Interviewer: The target is the Fe-S cluster assembly iron-binding protein IscA from a Chloroflexota bacterium.

Target sequence: MVQITERASTELRRLLTDHFARPQQGVRLRLNDAGDLAMTIDVPHAGDSIIRRDNLPVLIVDGRLAARLAQRVLDYPAESGTGGGFSLRWRTSEQPQQ

Starting nanobody: QVQLVESGGGLVRTGGSLRLSCAASGSNVRIDIVKWYRQAPGLQREWIATIRNSSSLLYASSVEGRFTGSRENEETVYLYLNNLEPEDTAVYYCEVKLVGSSPPYWGQGTQVTVSS

Predicted structure:
């Protein structure tokens, strides 16, 4: 299961609100071969891994992608200038992340 | 004082590509979020993409995988349209919210025409 930070969770919820998502909808994460993130608004399907907050979907990842991301953390780090946005990084068991 | 200009539209063949630009001008403007919409003749305006930061990108399912947003700087956002089809023919608009709790601003639109 991919992990998300609190700031990533906050931004995902903001995206859902800004696009008038229904309660059963969450943000579906996609990843191309180059590792670029893409997102859509979708409902859970059978076999999906779902991260919930307040019993509502926040992040949806299909089972195959969820297995690939098991040691990753989705974060939303602040950057100066034109930067910023969602990032995937490696989870480390030696040092806590976020 | 803030002006938005969409540009980059044009006539292309099916399978072609275009890069649309949404540029804000004015004193010390900084884009927070851009939403792209399109409106084909006789149809309602359709949301297609949202770009906040260089890696915070959300797409409508109808364009996901074909269209890609990117943020060039604090004043300019691009939307790359790939594998265009005649059904993508529309006027494309950007809606911009600036940093600092601004009301949204709209551009005049840029025409995209895809021929078979």
């Amino acid at each position: 299961m991919v992990q998300i930070t609190e700031r990533a969770s906050t931004e995902l919820r903001r995206l859902l609100t800004d696009h008038f998502a229904r309660p059963q909808q969450g943000v579906r994460l996609r990843l191309n071969d180059a590792g670029d993130l893409a997102m859509t608004i979708d409902v859970p399907h059978a076999g999906d891994s779902i991260i919930r907050r307040d019993n509502l979907p926040v992040l949806i990842v299909d089972g195959r992608l969820a297995a690939r991301l098991a040691q990753r953390v989705l974060d939303y780090p602040a950057e100066s200038g034109t930067g910023g946005g969602f990032s995937l990084r490696w989870r480390t068991s030696e040092q806590p992340q976020q | 004082q803030v002006q938005l200009v969409e540009s980059g539209g044009g006539l292309v063949r099916t399978g072609g590509s275009l890069r649309l630009s949404c540029a804000a001008s004015g004193s010390n403007v900084r884009i927070d979020i851009v939403k792209w919409y399109r409106q084909a003749p006789g149809l309602q305006r359709e949301w297609i993409a949202t770009i906040r930061n260089s890696s915070s990108l959300l797409y409508a399912s109808s364009v996901e995988g074909r269209f890609t947003g990117s943020r060039e700087n604090e004043e300019t956002v691009y939307l790359y349209l790939n594998n265009l089809e005649p059904e993508d023919t529309a006027v494309y608009y950007c809606e911009v919210k600036l940093v600092g709790s601004s009301p949204p601003y709209w551009g005049q639109g840029t025409q995209v025409t895809v021929s078979s």

All structures and binding effects discussed here are predicted rather than measured.

Numbering each chain sequentially, what does the first trial, Asn53Ser in the binder's CDR2, do?

Designer: It ranks far better and becomes the current lead. Asn53 only grazes the target's Gly83, Gly84 and Gly85, whereas serine hydrogen-bonds to the Gly84 backbone. Binder Ser55 gains a backbone-to-backbone hydrogen bond with target Phe86, and binder Tyr59 settles against target Ala38, though binder Glu64 loses its packing against target Arg30. The shorter side chain may let CDR2 fit this glycine-rich loop more closely.

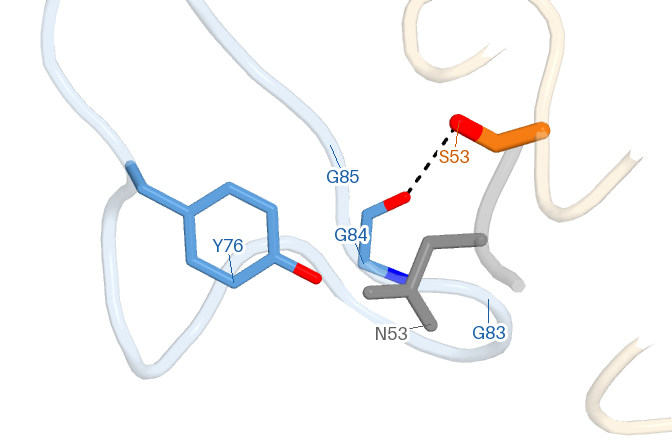
Asn53Ser, with the old side chain gray, the new one orange, and target Tyr76 and Gly83 to Gly85 blue. Only one of the repeated predictions is pictured each time, with dashes for its possible hydrogen bonds; some don't hold up in repeat predictions, and the text doesn't count them.

Interviewer: What about Arg30Ser in the binder's CDR1?

Designer: It ranks far worse. The arginine only brushes target Thr82, and the serine variant cannot be placed with confidence. So faint a contact doesn't explain the loss.

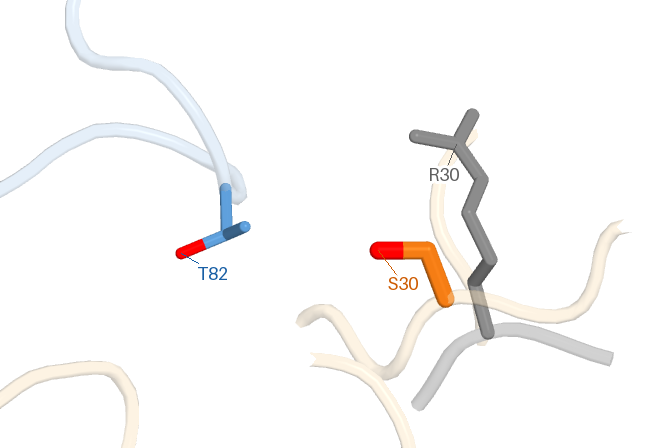
Binder Arg30Ser beside target Thr82.

Interviewer: How does Leu57Tyr in CDR2 fare?

Designer: It underperforms badly in silico. Leu57 makes a backbone-to-backbone hydrogen bond with Met39 in a target strand, and with tyrosine no reliable complex emerges. The bulky ring might disturb that pairing.

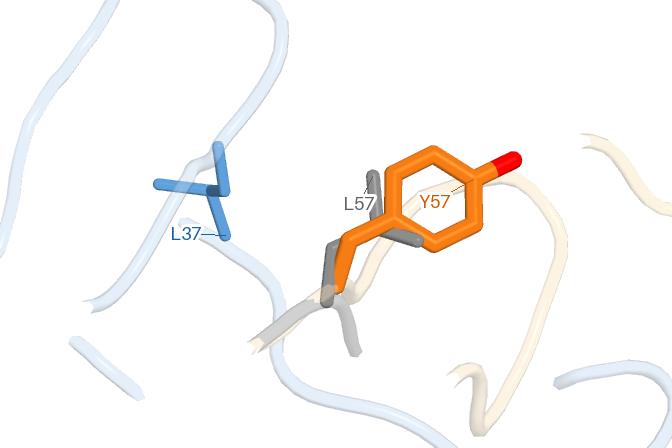
Leu57Tyr near target Leu37.

Interviewer: And Leu57Ile?

Designer: That ranks worse. The bond to target Met39 gives way to light contact with Ala38 and Met39, and binder Ser55 loses its backbone pairing with target Phe86. Isoleucine branches closer to the backbone, so both replacements suggest that leucine's shape helps align this stretch.

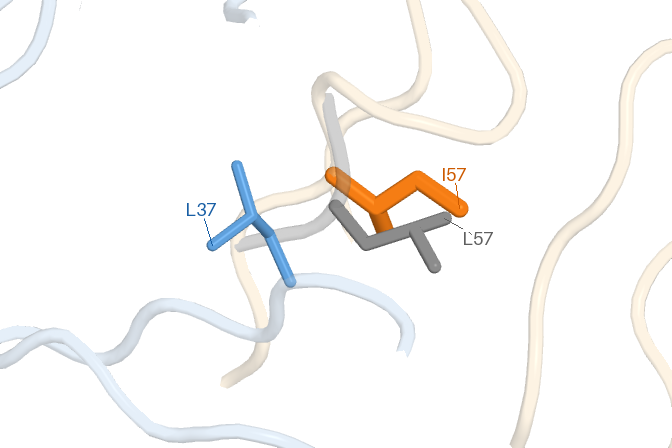
Leu57Ile near target Leu37.

Interviewer: What happens with Val99Ser in CDR3?

Designer: It is expected to reduce affinity sharply. Valine just reaches target Thr82, and the variant's placement is uncertain. Serine is smaller and more polar, but the contacts offer no clear cause.

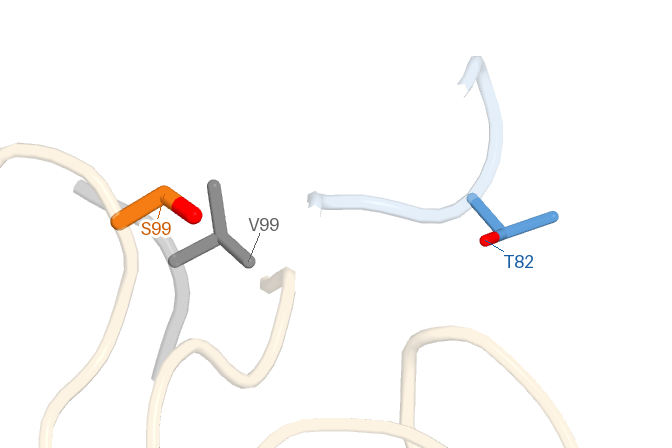
Val99Ser beside target Thr82.

Interviewer: Back in CDR2, what does Arg52Tyr do?

Designer: It ranks far below the current lead. Arg52 forms a salt bridge with target Glu11 and a hydrogen bond with target Tyr76, while the tyrosine variant has no dependable binding geometry. A rigid, neutral ring may be a poor substitute for a flexible, positive chain here.

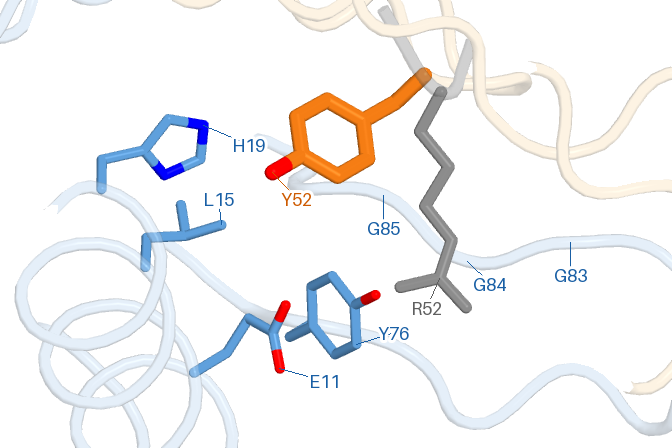
Arg52Tyr among target Glu11, Leu15, His19, Tyr76 and Gly83 to Gly85.

Interviewer: And Ser55His?

Designer: It underperforms in silico. Both residues lie against target Gly85 and keep the backbone pairing with Phe86, so the contacts leave the drop unexplained.

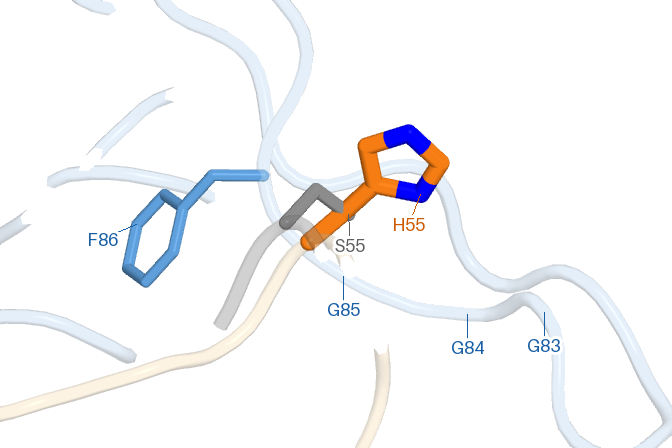
Ser55His alongside target Gly83 to Phe86.

Interviewer: How about its neighbor, with Ser56Arg?

Designer: A large reduction in affinity is expected. Ser56 skims target Gly84, Gly85 and Phe86, and the arginine variant gives no trustworthy arrangement. Another positive charge close to binder Arg52 could be unfavorable, though that is conjecture.

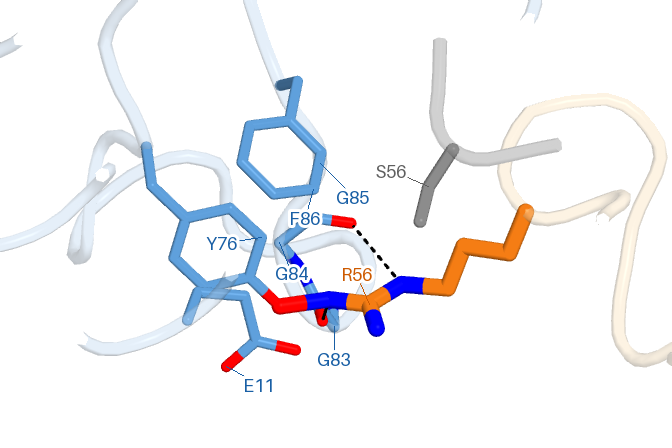
Ser56Arg with target Glu11, Tyr76 and Gly83 to Phe86.

Interviewer: What comes of Tyr59Trp?

Designer: It ranks much worse. Tyr59 rests on target Ala38 and pairs its backbone with that of Met39. The variant's contacts are uncertain, but the larger ring system may not fit beside the target strand while preserving that bond.

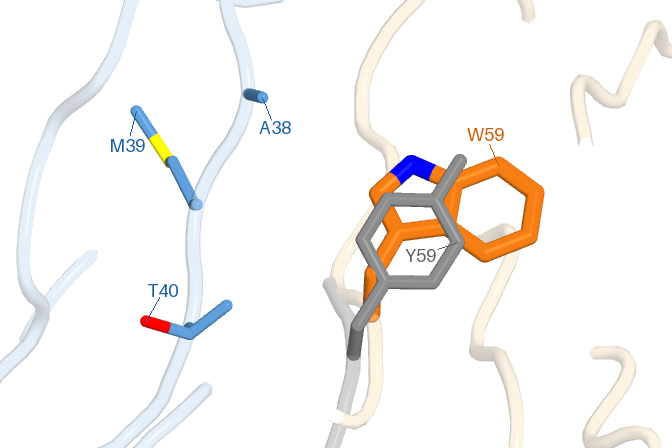
Tyr59Trp beside target Ala38, Met39 and Thr40.

Interviewer: Returning to binder position 53, what does Ser53Leu give?

Designer: It underperforms heavily in silico. Serine hydrogen-bonds to the backbone of target Gly84, and the leucine variant finds no convincing placement. Leucine has no hydroxyl to offer and probably crowds the loop.

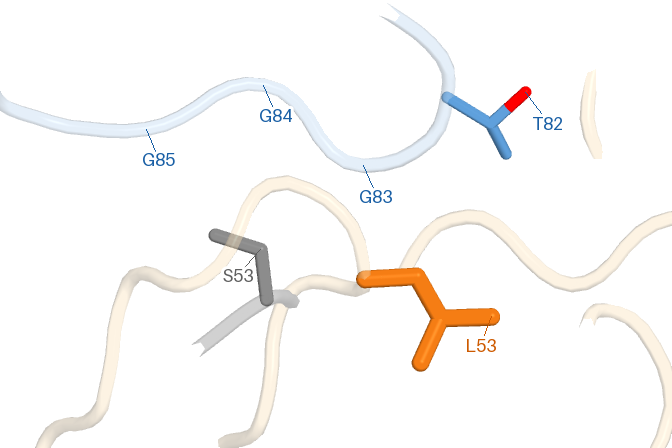
Ser53Leu, laid onto the earlier design's pose, with target Thr82 to Gly85.

Interviewer: And Thr50Tyr, at the start of CDR2?

Designer: This change is expected to reduce affinity greatly. Thr50 both nestles against and hydrogen-bonds to His19 on the target helix. The tyrosine complex is unresolved. Tyrosine keeps a hydroxyl but holds it much farther out, likely too far for the same interaction.

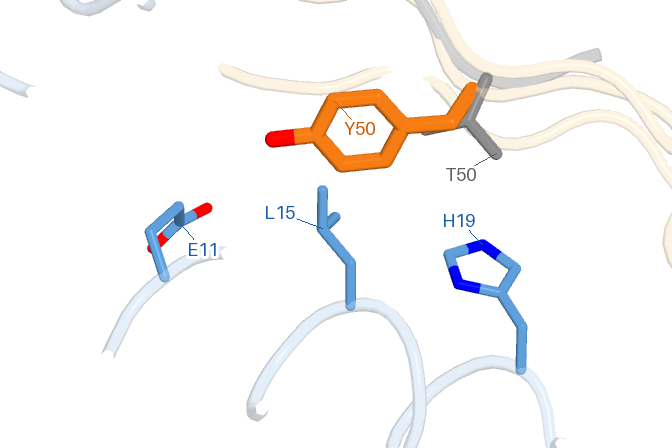
Thr50Tyr with target Glu11, Leu15 and His19.

Interviewer: How does Leu58Asn compare with the current lead?

Designer: It ranks far worse. Leu58 sits among target His19, Met39, Thr40 and Ile41, bridging helix and strand. The variant cannot be positioned reliably, plausibly because a polar amide is costly to bury in this largely hydrophobic patch.

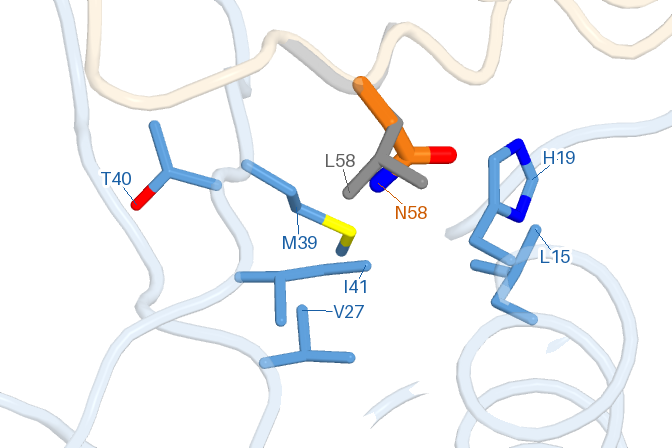
Leu58Asn, laid onto the earlier design's pose, among target Leu15, His19, Val27 and Met39 to Ile41.

Interviewer: And Leu58Ser?

Designer: It also ranks far worse, again without a credible complex. Serine is polar and probably too short to span leucine's contacts. Together, the two trials suggest that this site needs nonpolar bulk.

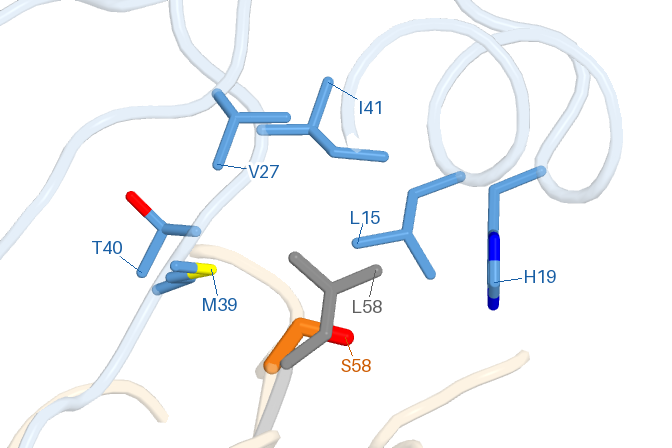
Leu58Ser, laid onto the earlier design's pose, among target Leu15, His19, Val27 and Met39 to Ile41.

Interviewer: What about Arg52Lys?

Designer: It is expected to enhance affinity, and it joins Asn53Ser in the current lead. Arginine's salt bridge to target Glu11 and hydrogen bond to Tyr76 disappear, and lysine instead leans on target Gly84. That exchange doesn't readily explain a gain. Perhaps lysine, slimmer than arginine or tyrosine, fits more easily beside the loop while keeping the positive charge.

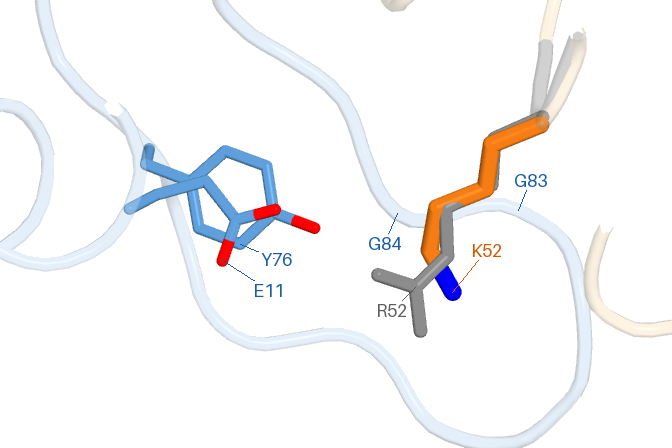
Arg52Lys with target Glu11, Tyr76, Gly83 and Gly84.

Interviewer: On that background, what does Ser53Arg do?

Designer: It underperforms by a wide margin in silico. Serine lies against target Gly83 and bonds to the Gly84 backbone, whereas arginine merely grazes Thr82 and Gly84. Binder Ser55 loses its backbone pairing with target Phe86, and binder Tyr59 its packing against target Ala38. New packing between binder Trp47 and target Ile41, plus a salt bridge from binder Lys52 to target Glu11, doesn't compensate. Asparagine, leucine and arginine all trail serine here, which suggests that space is tight.

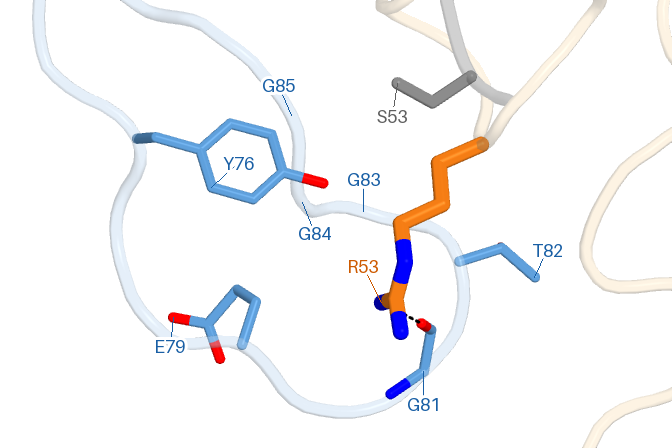
Ser53Arg with target Tyr76, Glu79 and Gly81 to Gly85.

Interviewer: And Ser54Leu?

Designer: It ranks much worse. Ser54 has only marginal contact with target Leu37, and the variant's binding mode is uncertain. The contacts don't account for this, although leucine might disturb the shape of CDR2.

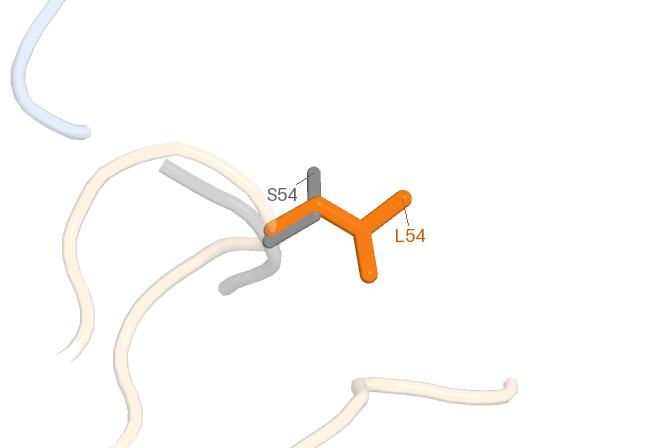
Ser54Leu, with no target residue close enough to be drawn.

Interviewer: What is the result of Lys35Glu in CDR1?

Designer: Predicted affinity falls steeply. Lys35 rests against target His19, and the glutamate variant has no well-defined placement. Reversing the charge may create repulsion with nearby target Asp18.

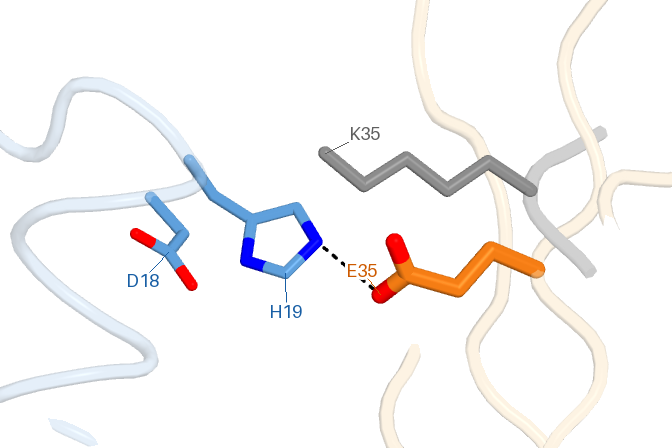
Lys35Glu beside target Asp18 and His19.

Interviewer: How does the binder's Arg30Ser fare now that Lys52 is present?

Designer: It ranks worse than the current lead, a milder setback than in its earlier trial, so arginine stays. Both side chains only brush target Thr82, and again the contacts give no reason for the preference.

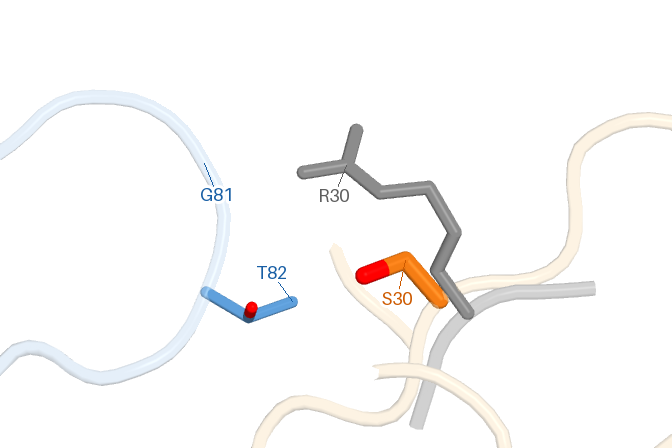
Binder Arg30Ser near target Gly81 and Thr82.

Interviewer: What does Ser56Trp do?

Designer: It strongly outperforms the current lead in silico and is kept. Serine only skims target Met39 and Gly84 to Phe86. Tryptophan hydrogen-bonds to target Glu11 and presses against Leu15, Met39, Tyr76, Gly85 and Phe86, while binder Leu58 gains contact with target Leu15. The indole seems to fill a hydrophobic hollow while offering its NH to a polar partner. Arginine's poor showing here suggests that size alone is not enough, although that trial has Arg52 rather than Lys52 alongside.

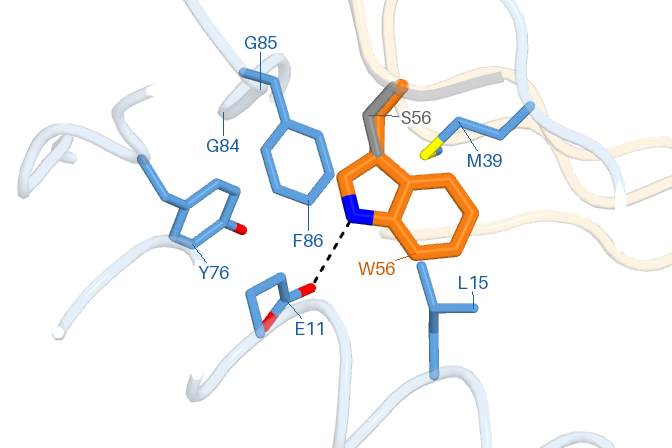
Ser56Trp among target Glu11, Leu15, Met39, Tyr76 and Gly84 to Phe86.

Interviewer: Which design comes out best overall?

Designer: The one carrying Arg52Lys, Asn53Ser and Ser56Trp. It ranks far better than the start, and its interface is predicted with confidence.

Final sequence: QVQLVESGGGLVRTGGSLRLSCAASGSNVRIDIVKWYRQAPGLQREWIATIKSSSWLLYASSVEGRFTGSRENEETVYLYLNNLEPEDTAVYYCEVKLVGSSPPYWGQGTQVTVSS

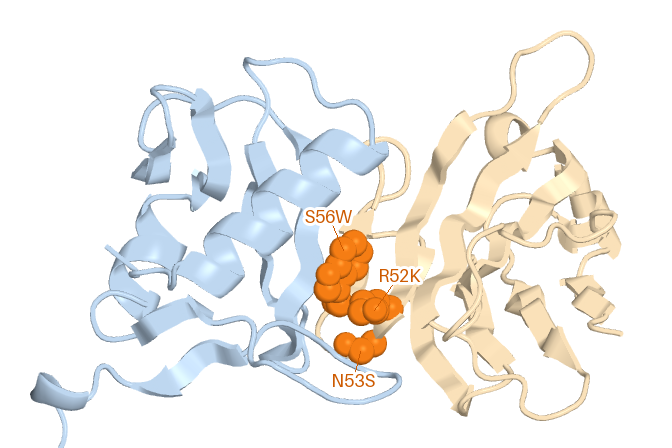
The final complex, with the target pale blue, the binder pale orange, and the changed side chains Lys52, Ser53 and Trp56 as orange spheres.

Interviewer: What does this target want from a binder?

Designer: The predictions favor an interface carried by CDR2. At its center, an aromatic Trp56 and an aliphatic Leu58 cover the hydrophobic surface around target Leu15 and Met39. Backbone hydrogen bonds flank them, from binder Leu57 and Tyr59 to target Met39 and from binder Ser55 to target Phe86. Side chains matter at those positions too, since every replacement tried ranks lower.

Beside the target's glycine-rich loop, the predictions favor small serines at binder positions 53 to 55 and a flexible, positive lysine at 52. Target His19 is met by the binder's compact Thr50, positive Lys35 and framework Trp47.

They disfavor larger side chains at binder positions 50, 53 to 55 and 59, polar ones at 58, tyrosine at 52, glutamate at 35, and arginine at 56, at least alongside Arg52. They also favor keeping the binder's Arg30 and Val99, which show that a residue with little visible contact is not necessarily free to change.